# Reading a nanobody interface on a RusA family endonuclease

The surface this nanobody covers has three parts: a hydrophobic stretch near the target's N-terminus, one face of a helix, and a loop bearing an aspartate. The target is a RusA family crossover junction endodeoxyribonuclease from Neisseriaceae. Every structure and binding change here comes from a computational model, not from an experiment.

Target: MILLPYPISTNRYWRTFRGMTVVSKEAKAYKEQVAQIAQLSGCIKHNGDVSIDITLYPKRNKDGSPNAKVMDLDNCLKVVLDALQGVAYDNDKQIKRINARYGQEPKDGGAVFVVIEAFQAV

Starting nanobody: QVQLVETGGGLVQTGGSLRLSCKASGRGLKYYSFGWFRQAPGKERDFVAKISYDGDYTTYADSVKGRFTISRDNASNMVYLLMNNLKPEDTAVYYCAAVVFYPGPLRRESYYSYWGQGTQVTVSS

Predicted starting complex, target first:
């Protein structure tokens, strides 16, 4: 149960260098923010399979309304799940279930709410 | 994990000004949002002001809006409350509070994880 900063865009997170996709300096900064906030919030790294629930909250406009320009959920997932590697789990193969949704309430600067639990097949 | 110490309280006349300071110590302080609360004798602790972890978002109680200013200095790990045009109704113990990154409307004391011991502000008529 972690609140994280609004993710940077995928094209700012990954850059092309000599025909290879690499992690940008902006991505390294976001990963550090995620790691520090998760640790301060008491996030425990999972050794087994996990289920992940992600809610993306829009940024709050000056008038209090939700900003209409909200990141696509699939782009949010790509960035947030990459940033949580080495923090909440070691390997994305541990992720056995993903739920993603938009939240309605605007947040100061936006936010991502993440719930990570042990996955138990039914 | 986080310790908060308030200073700058005192006795001031109606219409006067004070600046309260909150010294924070601990790890990862730049990822914390900070708030000020106050408790008058015989009353519950009331929200005064909040500043977000990045400093970009501030919120004020209606009773202090336009008179009080919250700010932060991450280099010194200080949070400030500048109080102008003080009134007898502002007399209270003022508390600094902190919570790890929380982008909500942090108006309730239950949102905050760490608290200072408070500093007395007394506004005379």
């Amino acid at each position: 149960m972690i609140l994280l900063p609004y993710p940077i865009s995928t094209n700012r997170y990954w850059r092309t260098f000599r025909g290879m996709t690499v992690v940008s300096k902006e991505a390294k900064a976001y990963k550090e923010q995620v790691a520090q906030i998760a640790q301060l919030s008491g996030c425990i790294k999972h050794n087994g399979d996990v289920s992940i629930d992600i809610t993306l909250y829009p940024k709050r406009n000056k008038d209090g309304s939700p900003n209409a320009k909200v990141m696509d959920l699939d782009n949010c997932l790509k960035v947030v799940l990459d940033a949580l590697q080495g923090v909440a789990y070691d390997n994305d193969k541990q992720i056995k279930r993903i739920n993603a949704r938009y939240g309605q309430e605007p947040k100061d600067g936006g936010a991502v709410f993440v719930v990570i639990e042990a996955f138990q097949a039914v | 994990q986080v310790q908060l110490v308030e200073t700058g309280g005192g006795l001031v006349q109606t219409g006067g000004s004070l600046r309260l300071s909150c010294k924070a110590s601990g790890r990862g302080l730049k990822y914390y949002s900070f708030g000020w609360f106050r408790q008058a004798p015989g009353k519950e602790r009331d929200f005064v002001a909040k500043i977000s972890y990045d400093g970009d978002y501030t919120t004020y109680a209606d009773s202090v809006k336009g008179r009080f200013t919250i700010s932060r200095d991450n280099a010194s790990n200080m949070v400030y409350l500048l109080m102008n045009n003080l009134k007898p109704e502002d007399t209270a113990v003022y508390y600094c509070a902190a919570v790890v990154f929380y982008p909500g409307p942090l108006r309730r004391e239950s949102y905050y994880s760490y608290w200072g011991q408070g500093t007395q502000v007394t506004v005379s008529s």

Numbering is sequential along each chain, not an antibody scheme. Mutations are always in the binder, and each variant is compared with the parent sequence, the best design so far.

## R27I, Y57L and Y102A

R27 in CDR1 grazes target L40. Y57 in CDR2 lies against target D108 and G109, hydrogen bonding to the G109 backbone, and Y102 in CDR3 touches target L3. Would we regret ordering this variant?

Prediction: Probably; binding gets much worse. I27 still grazes L40, L57 keeps only D108, and A102 hardly reaches L3. The lost hydrogen bond is a plausible cause, but the mutations cannot be separated.

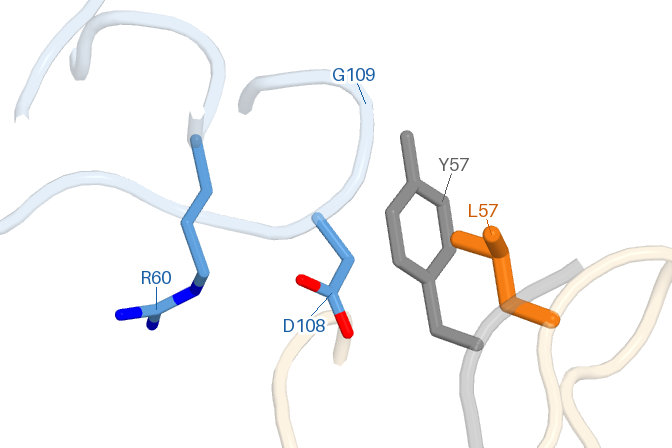
Y57L beside target R60, D108 and G109, with the old side chain gray, the new one orange and the target blue. Only one of the repeated predictions is pictured each time, with dashes for its possible hydrogen bonds; only those that persist from model to model count as bonds in the text.

## R108S

The binder's R108, in CDR3, has no lasting contact with the target. What does serine do to the interaction?

Prediction: Nothing notable; it holds. S108 is also out of contact, so the charge seems dispensable.

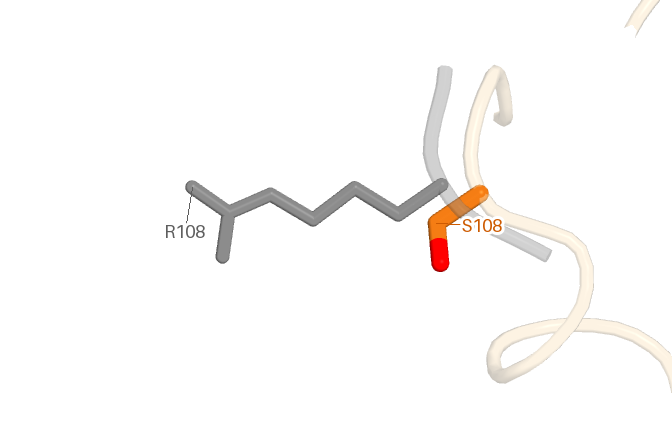
R108S, with no target residue close enough to draw.

## R27L and G28L

Both CDR1 residues brush target L40. Do two leucines reduce binding?

Prediction: Yes, they reduce it. Neither engages the target, and binder Y31 loses target I37. Replacing a flexible glycine may reshape the loop.

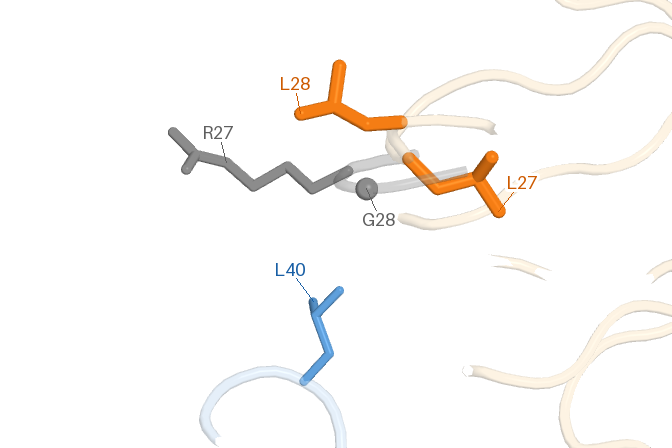
R27L and G28L near target L40.

## P103F

P103 in CDR3 rests against target K107, D108 and A111, with a backbone-to-backbone hydrogen bond to D108. Before we order phenylalanine, does it hurt binding?

Prediction: Yes, binding suffers badly. The model finds no reliable placement for the binder. Proline's compact ring probably both fits the space and shapes the backbone.

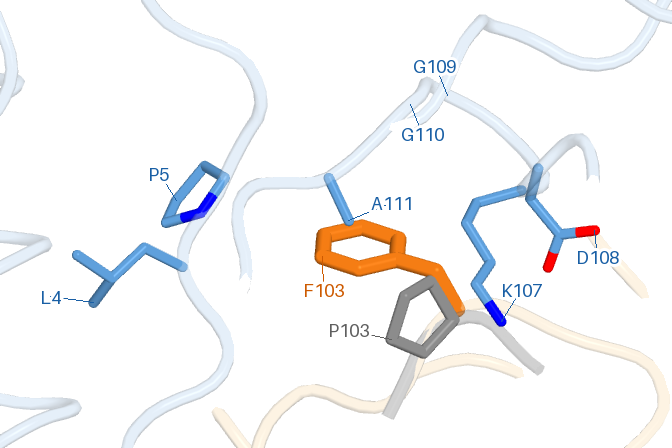
P103F amid target L4, P5 and K107 through A111.

## F101Y and G104M

In CDR3, F101 nestles among target L3, L4, P5 and I37, while G104 skims target D108. Is this pair bad news?

Prediction: Yes, binding weakens. Y101 keeps those contacts and adds a hydrogen bond to the L4 backbone; M104 only skims target K107 and D108. The contacts do not explain the loss, though CDR3 may need the glycine's flexibility.

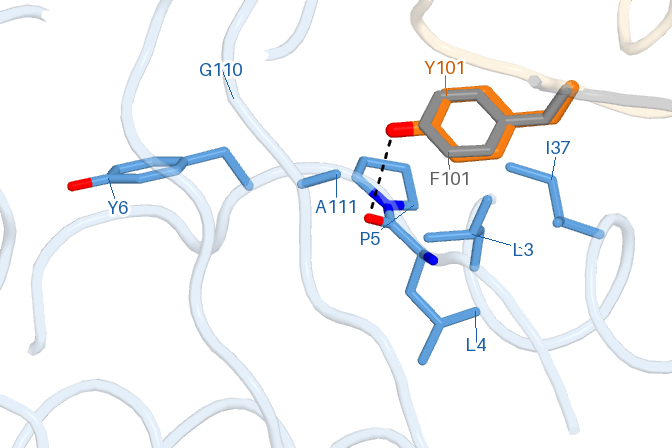
F101Y beside target L3, L4, P5 and I37.

## K50R, Y57H and F101L

K50 in CDR2 forms a salt bridge with target D108, Y57 holds the same target loop, and F101 covers the hydrophobic patch. How does this variant's affinity compare with the parent's?

Prediction: It falls far short. No dependable pose emerges. Each mutation preserves some chemistry but changes shape, and any could be responsible.

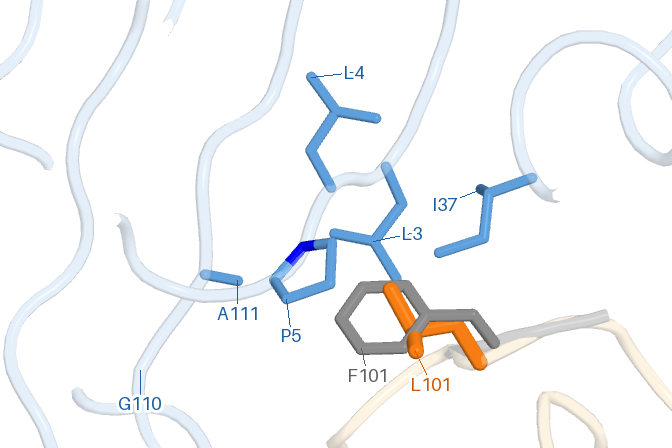
F101L beside target L3, L4, P5 and I37.

## R107G, E109A and Y111D

None of these binder CDR3 residues makes a sustained target contact. Would we regret this order?

Prediction: Not really; binding is about unchanged. The replacements also stay off the interface, which probably explains the tolerance.

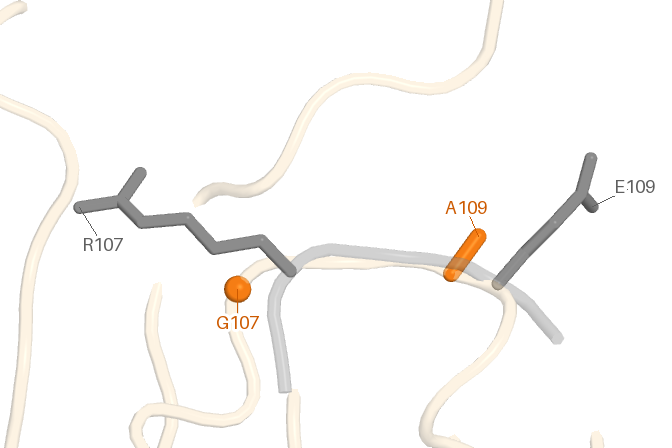
R107G and E109A, with no target residue within drawing range.

## Y31L, Y102F and P103V

Y31 in CDR1 spans Q33, Q36, I37 and L40 on the target helix. Y102 touches target L3, and P103 meets the target's D108 loop. What happens to the interaction?

Prediction: It loosens greatly. The model cannot settle on a complex. Losing Y31's broad ring or P103's rigidity could each account for that.

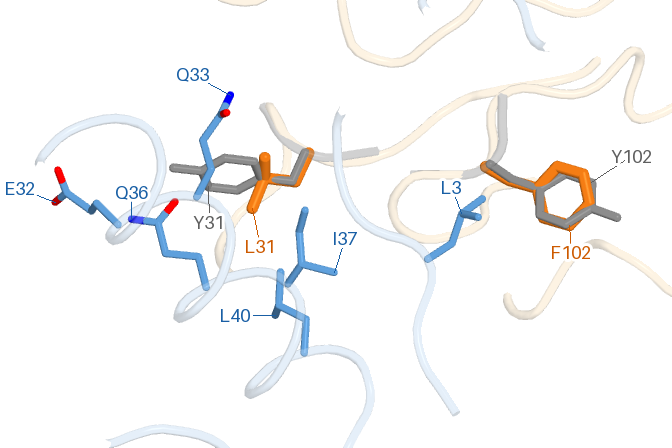
Y31L and Y102F near target L3, Q33, Q36, I37 and L40.

## Y53W and F101Y

Y53 in CDR2 just reaches target P5, and F101 sits among target L3, L4, P5 and I37. Does this pair reduce binding?

Prediction: No, it increases it. The larger W53 ring lies against target Q33, and Y101 again adds a hydrogen bond to the L4 backbone. Either could help. This variant becomes the parent sequence.

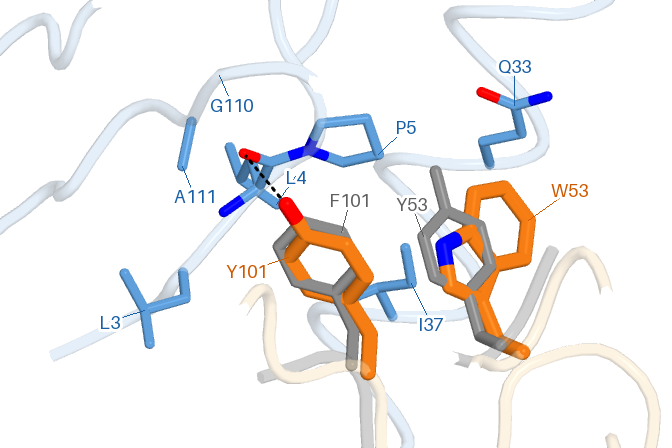
F101Y and Y53W with target L3, L4, P5, Q33 and I37.

## G28Y, Y57R and V100F

G28 brushes target L40, V100 in CDR3 presses against it, and Y57 bonds to target G109. Before this goes on the order sheet, does it hurt binding?

Prediction: Yes, severely. No credible pose is found. Two new rings may crowd the helix, and arginine may not substitute for Y57.

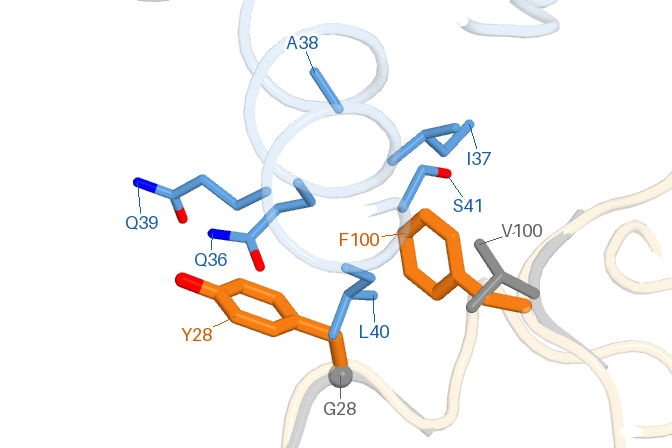
V100F and G28Y, overlaid on the earlier design's pose, beside target Q36 through S41.

## Y57W and G104P

Y57 contacts target D108 and G109, and G104 lies at the edge of that loop. Are tryptophan and proline bad news?

Prediction: Yes, very bad news. The binder's placement becomes uncertain. Tryptophan lacks tyrosine's hydroxyl and proline restricts the backbone, so both are suspects.

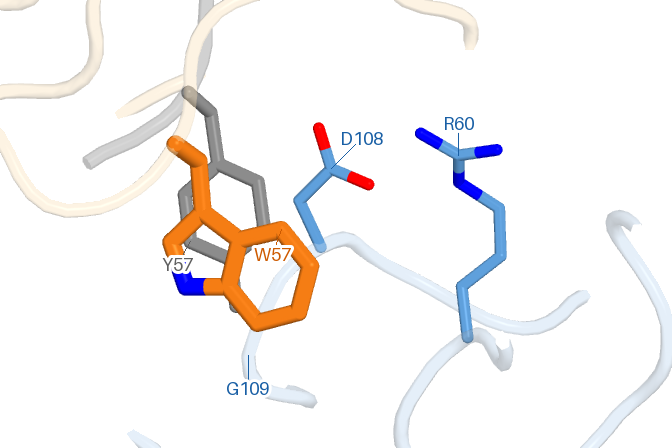
Y57W near target R60, D108 and G109.

## Y101F

Y101 covers the hydrophobic patch and hydrogen bonds to the target's L4 backbone. How does phenylalanine compare in affinity?

Prediction: It matches the parent closely. The bond disappears but the packing remains, so the ring seems to be what matters. This points to Y53W for the earlier gain, and to G104M for the loss when it accompanied F101Y.

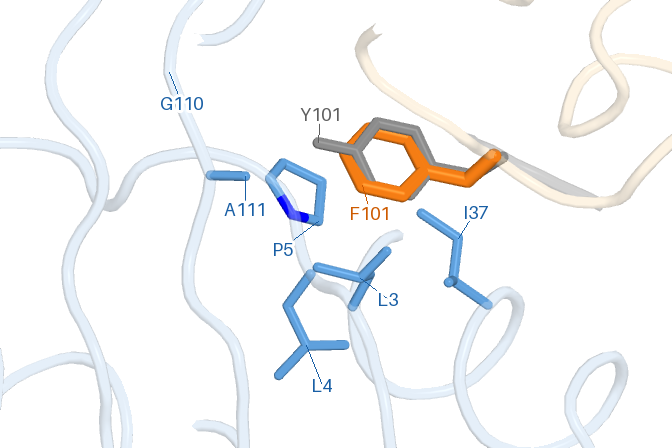
Y101F among target L3, L4, P5 and I37.

## Y101F and R108S

Y101 occupies the same patch, while binder R108 stays clear of the target. Would we regret changing both?

Prediction: Not really; binding is about the same. F101 keeps the packing without the hydrogen bond, and S108 stays clear. W53 loses target Q33 at no evident cost, so that contact may not fully explain tryptophan's benefit.

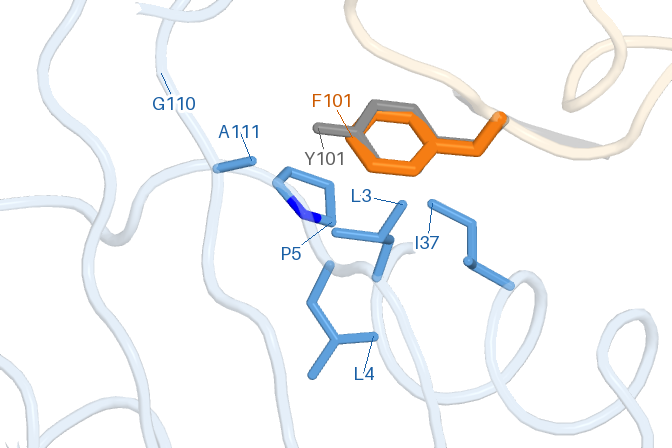
Y101F beside target L3, L4, P5, I37 and A111.

## Y101F, Y102G and R108S

The same pair now comes with a mutation at Y102, which leans on target L3. What does this do to the interaction?

Prediction: It tightens it. G102 makes no lasting contact, but F101 gains target A111 and P103 gains target L3. Only Y102G distinguishes this variant from the previous one, so glycine probably lets its neighbors settle closer. All three mutations enter the parent sequence.

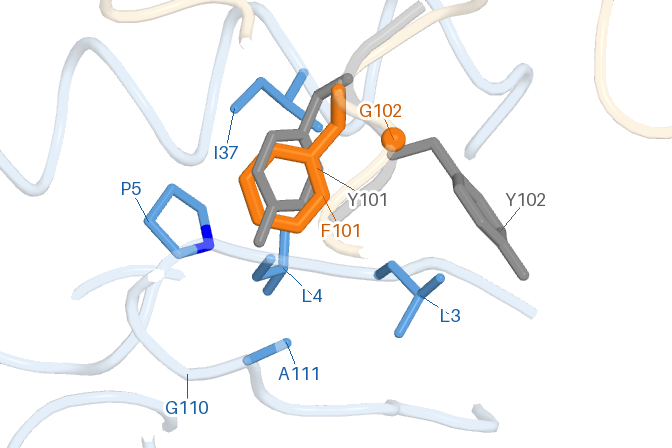
Y101F and Y102G near target L3, L4, P5, I37 and A111.

## P103N

P103 now touches target L3, K107 and A111, and retains its backbone bond to D108. Does asparagine reduce binding?

Prediction: Yes, it reduces it. N103 keeps K107 and hydrogen bonds to the target's G110 backbone, but the other contacts go, and F101 loses A111. One new polar bond apparently cannot replace proline's fit.

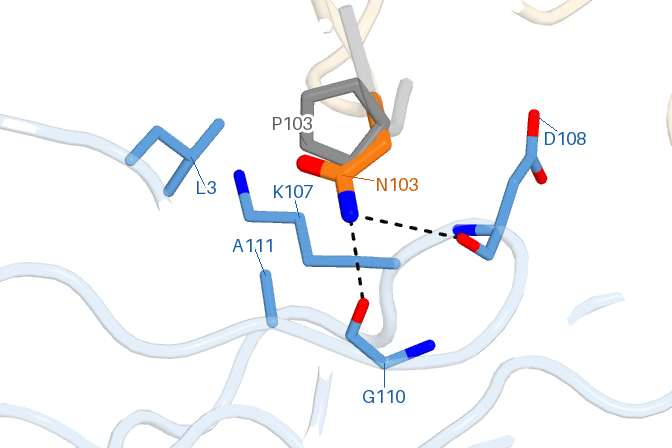
P103N with target L3, K107, D108, G110 and A111.

## Y111D

The binder's Y111 has no persistent target contact. Before we order aspartate alone, does it hurt binding?

Prediction: No, it actually helps. D111 is also off the interface, so contacts do not explain the gain. The mutation showed no benefit alongside R107G and E109A, so context may matter. It is carried forward.

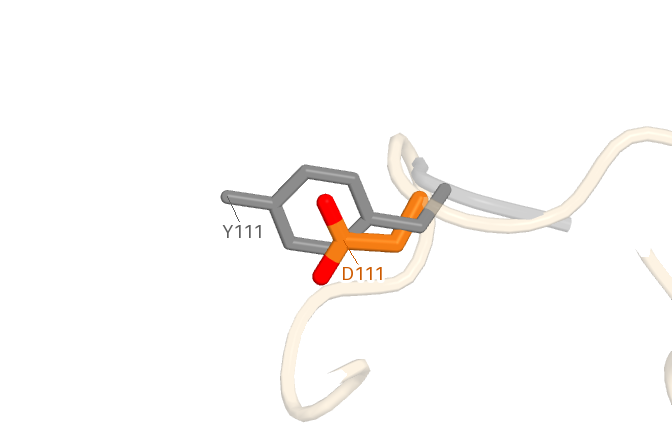
Y111D, with no target residue near enough to show.

## What this target wants from a binder

The best design carries Y53W, Y102G, R108S and Y111D, with F101 restored. Its modelled interface is confident, and it is predicted to bind far better than the starting nanobody.

Final nanobody: QVQLVETGGGLVQTGGSLRLSCKASGRGLKYYSFGWFRQAPGKERDFVAKISWDGDYTTYADSVKGRFTISRDNASNMVYLLMNNLKPEDTAVYYCAAVVFGPGPLRSESDYSYWGQGTQVTVSS

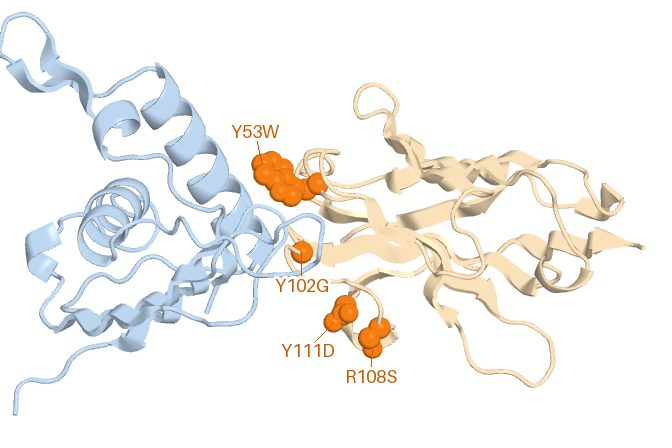
The final complex, target pale blue and binder pale orange, with side chains that differ from the start as orange spheres.

The predictions favor an aromatic ring at binder position 101, phenylalanine or tyrosine, against target L3, L4, P5 and I37. Glycine at 102 appears to let that ring and P103 fit more closely. On the target helix, Y31, Y32 and V100 gather around L40, and tryptophan is favored at 53, near Q33.

At the target loop, the model favors proline at 103, with its backbone bond to D108. It also retains K50's salt bridge to D108, despite the like charge of target R60 nearby, and Y57's hydrogen bond to G109. Away from the interface, binder position 108 tolerates serine, and aspartate at 111 helps in the final background.

The predictions argue against replacing P103. They also caution against changing Y31, K50, Y57, V100 or the glycines at 28 and 104, although those positions are only tested in combination.